# Mutations in a minibinder against a YdjC-like protein

The target is a YdjC-like protein from Candidatus Koribacter versatilis.

Target sequence: MRVILHADDLGISSVVNESVFCLLDEGRLTSASILANGPEFREAARLSKFFPHCSFGMHLNLTEFAPLLPSAGLAPFLSSDGSFQRKAIPLRLDGQVQRAVVKEWRAQIACLRNAGVTISHIDSHHHIHTRLALLPCLLEVCAEEKIDRVRLRHTFTGNEALSRWRIDNLLYNWTLRQSFTCTDEFGPLLAYVKGPHRLPESCTAELMVHPGHENYSQETSALTYCGSRDFLSQHERISYLDLN

Starting binder sequence: SDDEEADREILALIDFYANLVGEKFGKTPAQIEAVRRRARERQLEFARTGDPRLIVEMFRLLNLLTQ

This is the structural model for those sequences.
């Protein structure tokens, strides 16, 4: 199997940045994505330049921290203090909201590029880019910014039973593949190593971790312990730069 | 319910996929509508019966648009 070992949330804190860059330096990660709205994104952008063989993505955001371009159209995503928060959204957004999301996401991309990051792919904070209501925004942003690599919705979570959730994700991902270059599979590292799910040897997969987050210490242990060592020796490590 | 919400999203995705992919591969509006309707029928019957073979058929129908 060819695996992208990916850390989310670069730029969210100095602790996360330190943890992720240590793992990148040790070759235990091959990819990370940067949160432009995060308070430590400039440090993450600066340090990323020392890892030209790793991929660094745009971690799109509508769920935490302040917008880069506040506007009335972002109201469905904002708390009372004007910062983003996770909110329920309908299946379709009106045109004003869509335009505001596109402008904000393009500002996030510009922010990383101005800091010197070469953006290899798109994913998002709390997987917001995979909401159907936001798919038109994602298509527009990626076309305008010439980004053609995008993270899938989860293809496994450790539950392999057929469900409406799994069917929904399969169809969403099939739709993404019509416009973007994607891995064959995506899910949490722990769900893969601990679960019954086994992928074909010819498969490409992204395996996600959150180093430096106190609620995710078990993920980091899986990368640094004997299970991670066996995993790394059994699979070819790639980045989004190697994805075609 | 969560199942009903997911079923509504799957129907919306069928519509989105059929329009996006049908236009990309040069299908006529009539061809797109025919596939969309048949795929939606399979999903609606799956929502009622739970028969997984209907989902396999739904994906096969949608794949006709990529020809």
């Amino acid at each position: 199997m060819r695996v992208i070992l990916h850390a989310d949330d670069l730029g969210i804190s100095s602790v996360v940045n330190e943890s992720v860059f240590c793992l990148l330096d040790e070759g235990r990660l091959t990819s990370a994505s940067i949160l432009a709205n995060g308070p430590e994104f400039r440090e993450a952008a600066r340090l990323s330049k020392f890892f030209p063989h790793c991929s660094f993505g745009m971690h799109l955001n509508l769920t935490e921290f302040a917008p880069l371009l506040p506007s009335a159209g972002l109201a469905p995503f904002l708390s009372s203090d004007g910062s983003f928060q996770r909110k329920a959204i309908p299946l379709r957004l009106d045109g004003q909201v869509q335009r505001a999301v596109v402008k904000e996401w393009r500002a996030q991309i510009a922010c990383l590029r101005n800091a010197g990051v070469t953006i290899s792919h798109i994913d998002s904070h709390h997987h917001i880019h995979t909401r159907l209501a936001l798919l038109p925004c994602l298509l527009e942003v990626c076309a305008e910014e010439k980004i053609d690599r995008v993270r899938l919705r989860h293809t496994f979570t450790g539950n392999e039973a057929l469900s409406r959730w799994r069917i929904d994700n399969l169809l969403y991902n099939w739709t993404l593949r019509q416009s973007f270059t994607c891995t064959d599979e995506f899910g949490p590292l722990l769900a893969y190593v601990k679960g019954p799910h086994r992928l074909p040897e010819s498969c490409t997969a992204e395996l996600m971790v959150h180093p430096g987050h106190e609620n995710y210490s078990q993920e980091t242990s899986a990368l640094t312990y004997c299970g991670s060592r066996d995993f790394l020796s059994q699979h070819e490590r790639i980045s989004y730069l190697d994805l075609n | 319910s969560d199942d009903e919400e997911a079923d509504r999203e799957i129907l919306a995705l069928i519509d989105f996929y059929a329009n996006l992919v049908g236009e990309k591969f040069g299908k006529t509006p009539a061809q797109i509508e025919a596939v969309r309707r048949r795929a939606r029928e399979r999903q609606l019957e799956f929502a009622r019966t739970g028969d997984p073979r209907l989902i396999v058929e739904m994906f096969r129908l949608l794949n006709l648009l990529t020809q």

All structures and outcomes here are computed rather than measured, so real binding may differ.

## 1. Leucine 13 to tyrosine

Mutating binder leucine 13 to tyrosine is predicted to weaken binding. From helix 1, leucine nestles against target Leu132, Asp168, Leu171 and Tyr172, whereas tyrosine loses Leu171 and Tyr172. The rigid, polar-tipped ring probably fits this largely hydrophobic site less well. The starting design remains the current lead.

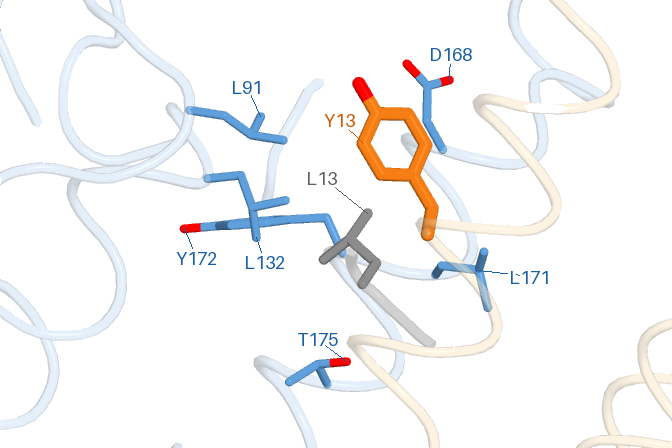
Leucine 13 to tyrosine near target Leu132, Asp168, Leu171 and Tyr172, with the old side chain gray, the new one orange and target residues blue. Throughout, dashed lines are the polar contacts of just the one model drawn; a bond that most other predictions lack is treated as absent in the text.

## 2. Aspartate 3 to glutamate

Changing aspartate 3 to glutamate is predicted to be tolerated. Early in helix 1, aspartate forms a salt bridge with target Arg164, while the longer glutamate has no lasting partner on the target. The bridge appears dispensable, but the mutation offers no gain and is not kept.

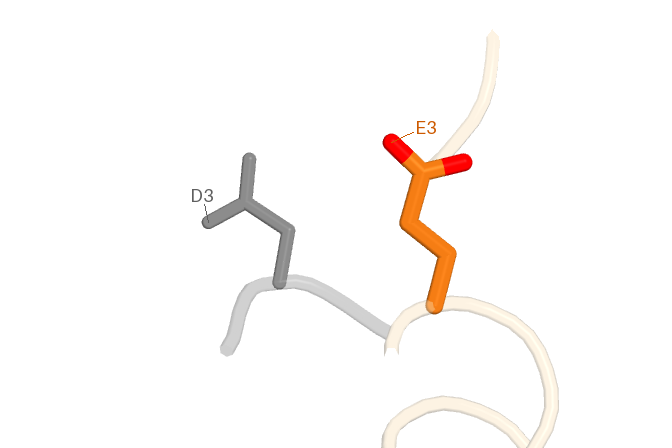
Aspartate 3 to glutamate, old binder superposed on the new pose, with no target residue in range.

## 3. Lysine 24 to phenylalanine, phenylalanine 46 to glutamate

Predicted affinity is lower with lysine 24 changed to phenylalanine and phenylalanine 46 to glutamate. Binder Lys24, in helix 1, hydrogen-bonds to the backbone of target Gln178, and Phe46, in helix 2, rests against target Arg164 and Ile167. Neither replacement holds onto the target. Either loss could be responsible, and both mutations are dropped.

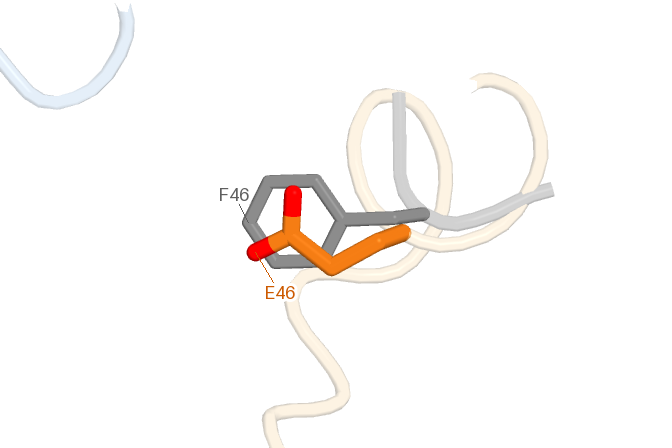
Phenylalanine 46 to glutamate, old binder superposed on the new pose, with no target residue in range.

## 4. Aspartate 7 to serine

Replacing aspartate 7 with serine leaves predicted affinity essentially unchanged. The short, neutral side chain gives up helix 1's other salt bridge to target Arg164, and binder Phe46 loses target Ile167. This charge pair also seems to contribute little. The current lead stays.

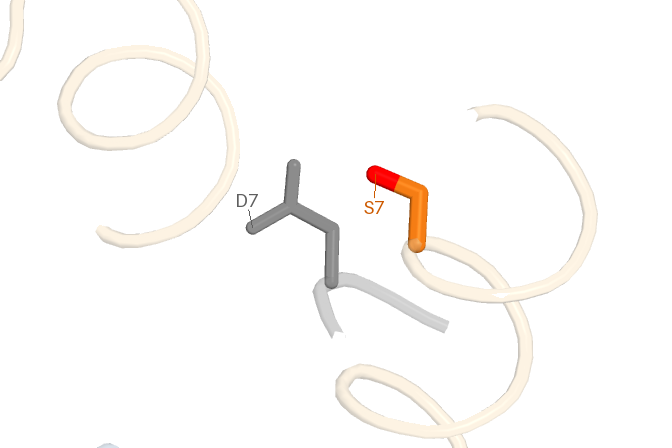
Aspartate 7 to serine, old binder superposed on the new pose, with no target residue in range.

## 5. Glutamine 43 to phenylalanine

Mutating glutamine 43 to phenylalanine is predicted to strengthen binding. Glutamine, in helix 2, has no consistent target contact; phenylalanine brushes target Ile167, and binder Ile10 now meets target Arg164. A nonpolar ring suits an isoleucine neighbor, though so light a contact may not explain the whole gain. This mutant becomes the current lead.

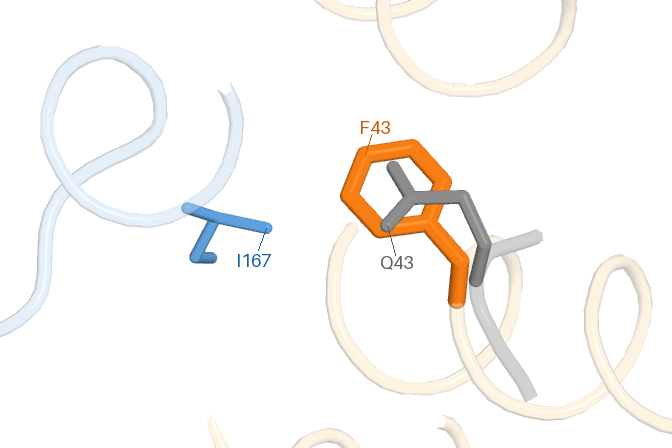
Glutamine 43 to phenylalanine beside target Ile167.

## 6. Alanine 6 to methionine

With alanine 6 changed to methionine, the design is less likely to bind, by the model. Both residues touch target Arg164 from helix 1, but binder Asp3 loses its salt bridge there, and binder Glu9 loses target Leu91 and Arg153. The longer side chain may crowd this end of the helix, and it is not retained.

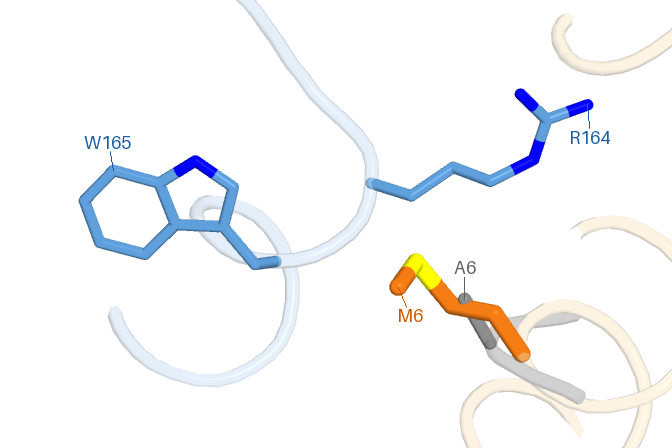
Alanine 6 to methionine near target Arg164 and Trp165, old binder superposed on the new pose.

## 7. Glutamate 9 to leucine

Changing glutamate 9 to leucine is predicted to be damaging. In helix 1, glutamate lies against target Leu91 and pairs with Arg153, despite the like charge of nearby Asp168. Leucine keeps none of these contacts, and binder Leu13 loses target Leu132, Leu171 and Tyr172. The acid may help position the helix, and it stays.

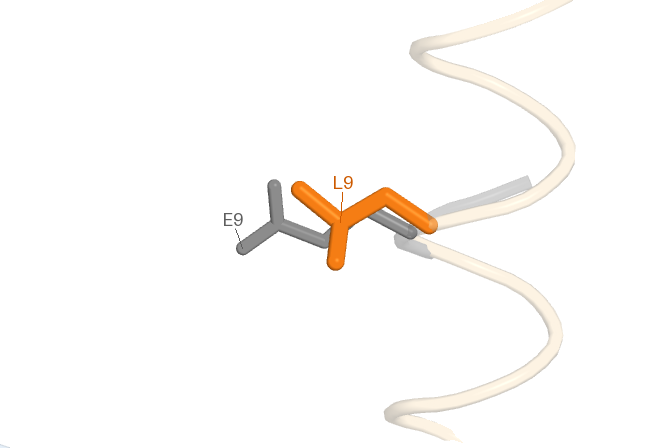
Glutamate 9 to leucine, old binder superposed on the new pose, with no target residue in range.

## 8. Glutamate 9 to glutamine, leucine 20 to isoleucine

Combining glutamate 9 to glutamine with leucine 20 to isoleucine is predicted to weaken binding. Neutral glutamine, like leucine before it, loses position 9's contacts. Further along helix 1, Leu20 grazes target Leu139, Thr175 and Ser179, while isoleucine grazes Leu135 and Thr175. The result fits a preference for charge at position 9, although isoleucine may share the cost. Neither is kept.

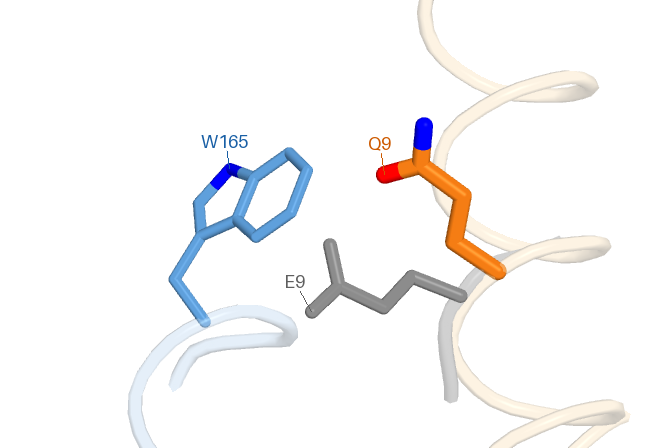
Glutamate 9 to glutamine near target Trp165, old binder superposed on the new pose.

## 9. Phenylalanine 43 to proline

Predicted affinity is much lower when phenylalanine 43 becomes proline. Both lightly contact target Ile167, but the binder moves, and its Asp3 and Ala6 leave target Arg164. Proline lacks a backbone hydrogen-bond donor and probably distorts helix 2. Phe43 is retained.

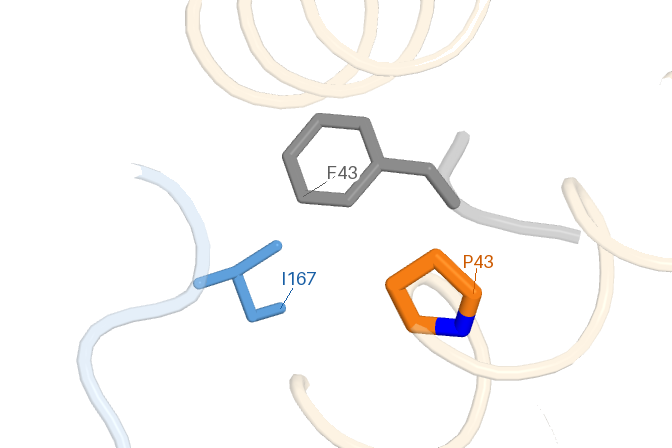
Phenylalanine 43 to proline beside target Ile167.

## 10. Isoleucine 14 to leucine, lysine 24 to tyrosine

Mutating isoleucine 14 to leucine and lysine 24 to tyrosine, both in helix 1, is predicted to be severely damaging. Position 14 keeps its faint contact with target Leu171. Tyr24 trades the hydrogen bond to target Gln178 for a glancing contact with Ser179, and binder Glu9 loses target Leu91 and Arg153. The mutations' effects cannot be separated, and both are discarded.

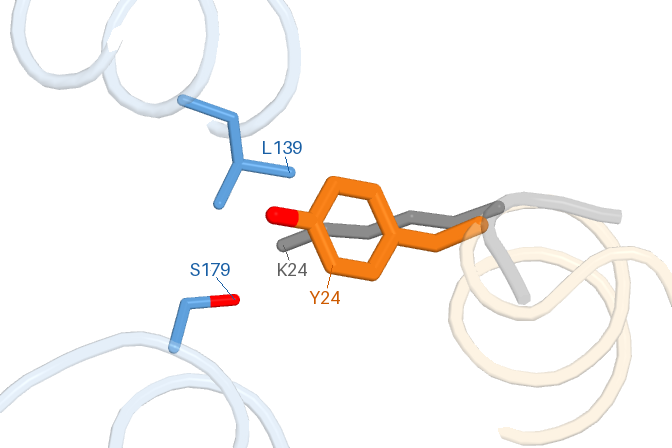
Lysine 24 to tyrosine near target Leu139 and Ser179, old binder superposed on the new pose.

## 11. Alanine 47 to tryptophan

Changing alanine 47 to tryptophan makes binding far less likely, by the model. Alanine, in helix 2, just reaches target Arg164. Tryptophan finds no stable target contact, and binder Asp3 and Asp7 no longer lie against that arginine. The bulky ring may disturb how the binder sits here. The current lead is unchanged.

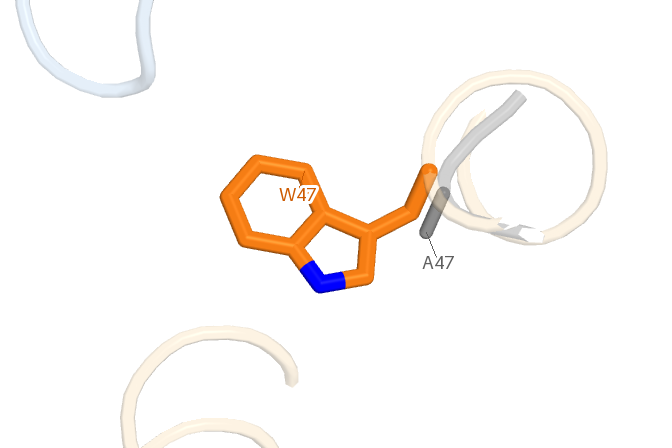
Alanine 47 to tryptophan, old binder superposed on the new pose, with no target residue in range.

## 12. Aspartate 7 to asparagine, phenylalanine 16 to arginine

Together, aspartate 7 to asparagine and phenylalanine 16 to arginine are predicted to be tolerated. Asn7 loses target Arg164, as does binder Asp3. Midway along helix 1, Phe16 covers target Leu132, Leu135, Pro136, Leu139 and Thr175; arginine keeps only Leu132 and approaches the like-charged Arg92. The binder settles differently, with its Tyr17 hydrogen-bonding to target Asp168, but the contacts do not readily explain why such losses cost so little. The pair is not adopted.

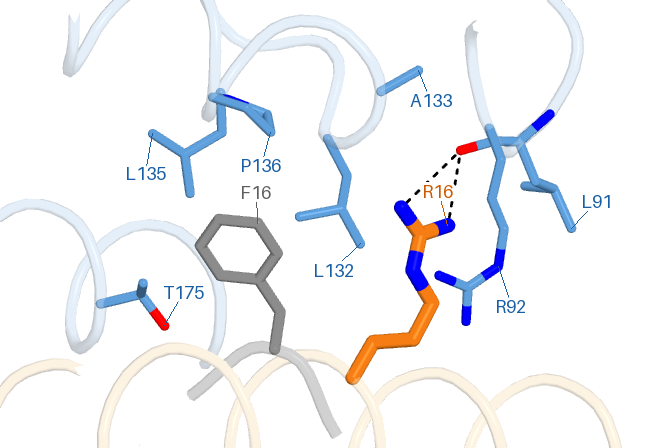
Phenylalanine 16 to arginine among target Leu91, Arg92, Leu132, Leu135 and Pro136.

## 13. Asparagine 63 to aspartate

Replacing asparagine 63 with aspartate is predicted to weaken binding. In helix 3, asparagine leans against target Trp174, whereas aspartate hydrogen-bonds to it. That bond may not repay the cost of placing a charge beside the ring, and binder Asp3 and Glu9 also lose their salt bridges. Asn63 stays.

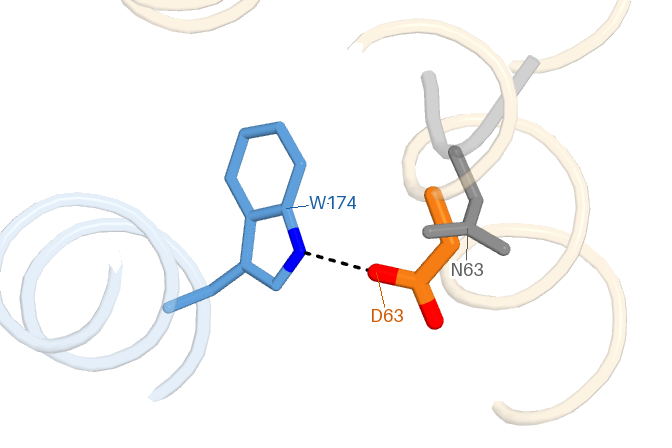
Asparagine 63 to aspartate beside target Trp174.

## 14. Leucine 62 to tryptophan

Mutating leucine 62 to tryptophan is predicted to weaken binding sharply. Leucine contacts target Trp174 from helix 3, and tryptophan additionally reaches Leu171, while binder Leu13 loses target Asp168. The added contact does not account for the decline; the ring may be too large for the space. The mutant is set aside.

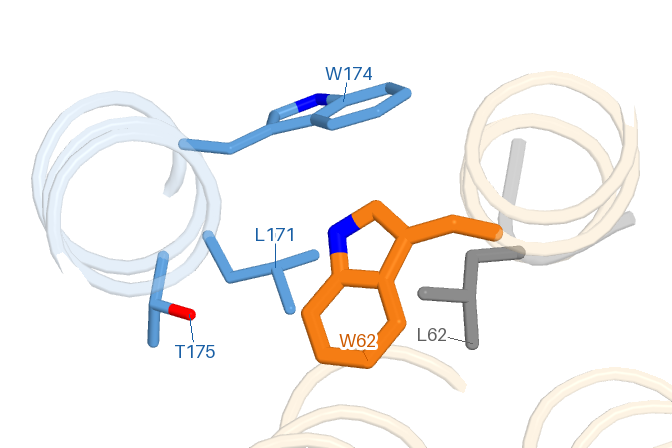
Leucine 62 to tryptophan near target Leu171, Trp174 and Thr175.

## 15. Tyrosine 17 to alanine, leucine 20 to tyrosine

Predicted affinity is higher with tyrosine 17 changed to alanine and leucine 20 to tyrosine. Ala17 retains target Trp174 and Thr175 but gives up Gln178. A helical turn away, Tyr20 replaces leucine's marginal contacts by resting on target Leu139 and hydrogen-bonding to Ser179. Binder Ile14, Val21 and Phe43 also settle against target Leu171, Trp174 and Ile167, respectively. Moving the bulk along helix 1 may allow a closer fit, though neither mutation is tested alone. This mutant becomes the current lead.

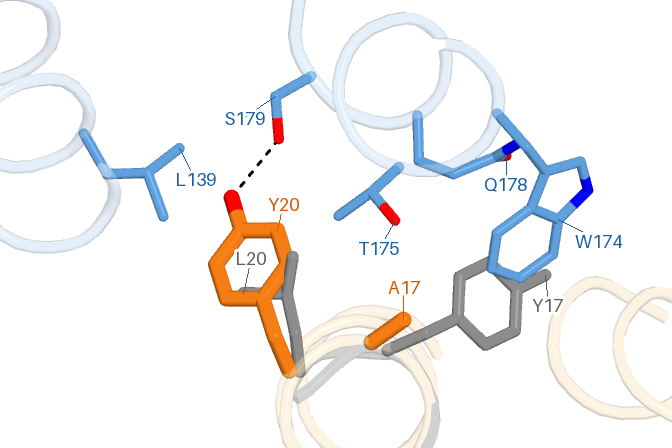
Tyrosine 17 to alanine and leucine 20 to tyrosine near target Leu139, Trp174, Thr175, Gln178 and Ser179.

## What the predictions favor

The best design is mutant 15, carrying glutamine 43 to phenylalanine, tyrosine 17 to alanine and leucine 20 to tyrosine. Its interface is confidently modelled, and its predicted affinity is much higher than that of the starting design.

Final binder sequence: SDDEEADREILALIDFAANYVGEKFGKTPAQIEAVRRRARERFLEFARTGDPRLIVEMFRLLNLLTQ

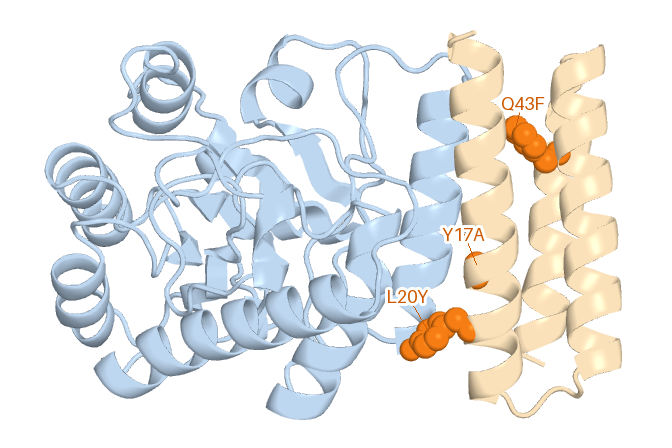
The final complex, with the target pale blue, the binder pale orange and side chains that differ from the start as orange spheres.

The predictions favor close-fitting nonpolar side chains along the target's helical stretch from Ile167 to Trp174. Binder Leu13 and Ile14 meet target Leu171, while binder Phe43, Phe46 and Ile55 surround target Ile167. Binder Phe59, Leu62 and a neutral, hydrogen-bonding Asn63 engage target Trp174. A small residue at position 17 is favored together with a tyrosine at 20 that reaches target Leu139 and Ser179. Binder Phe16 covers the patch around target Leu135, although one mutant does about as well without it.

Glutamate is preferred at binder position 9, even though its salt bridge is absent from the final model, whereas the bridges from positions 3 and 7 appear optional. The predictions disfavor larger side chains at positions 6, 13, 47 and 62, proline at 43 and an acid at 63. Aromatic residues at 24 also fare poorly, though they are tested only alongside other mutations.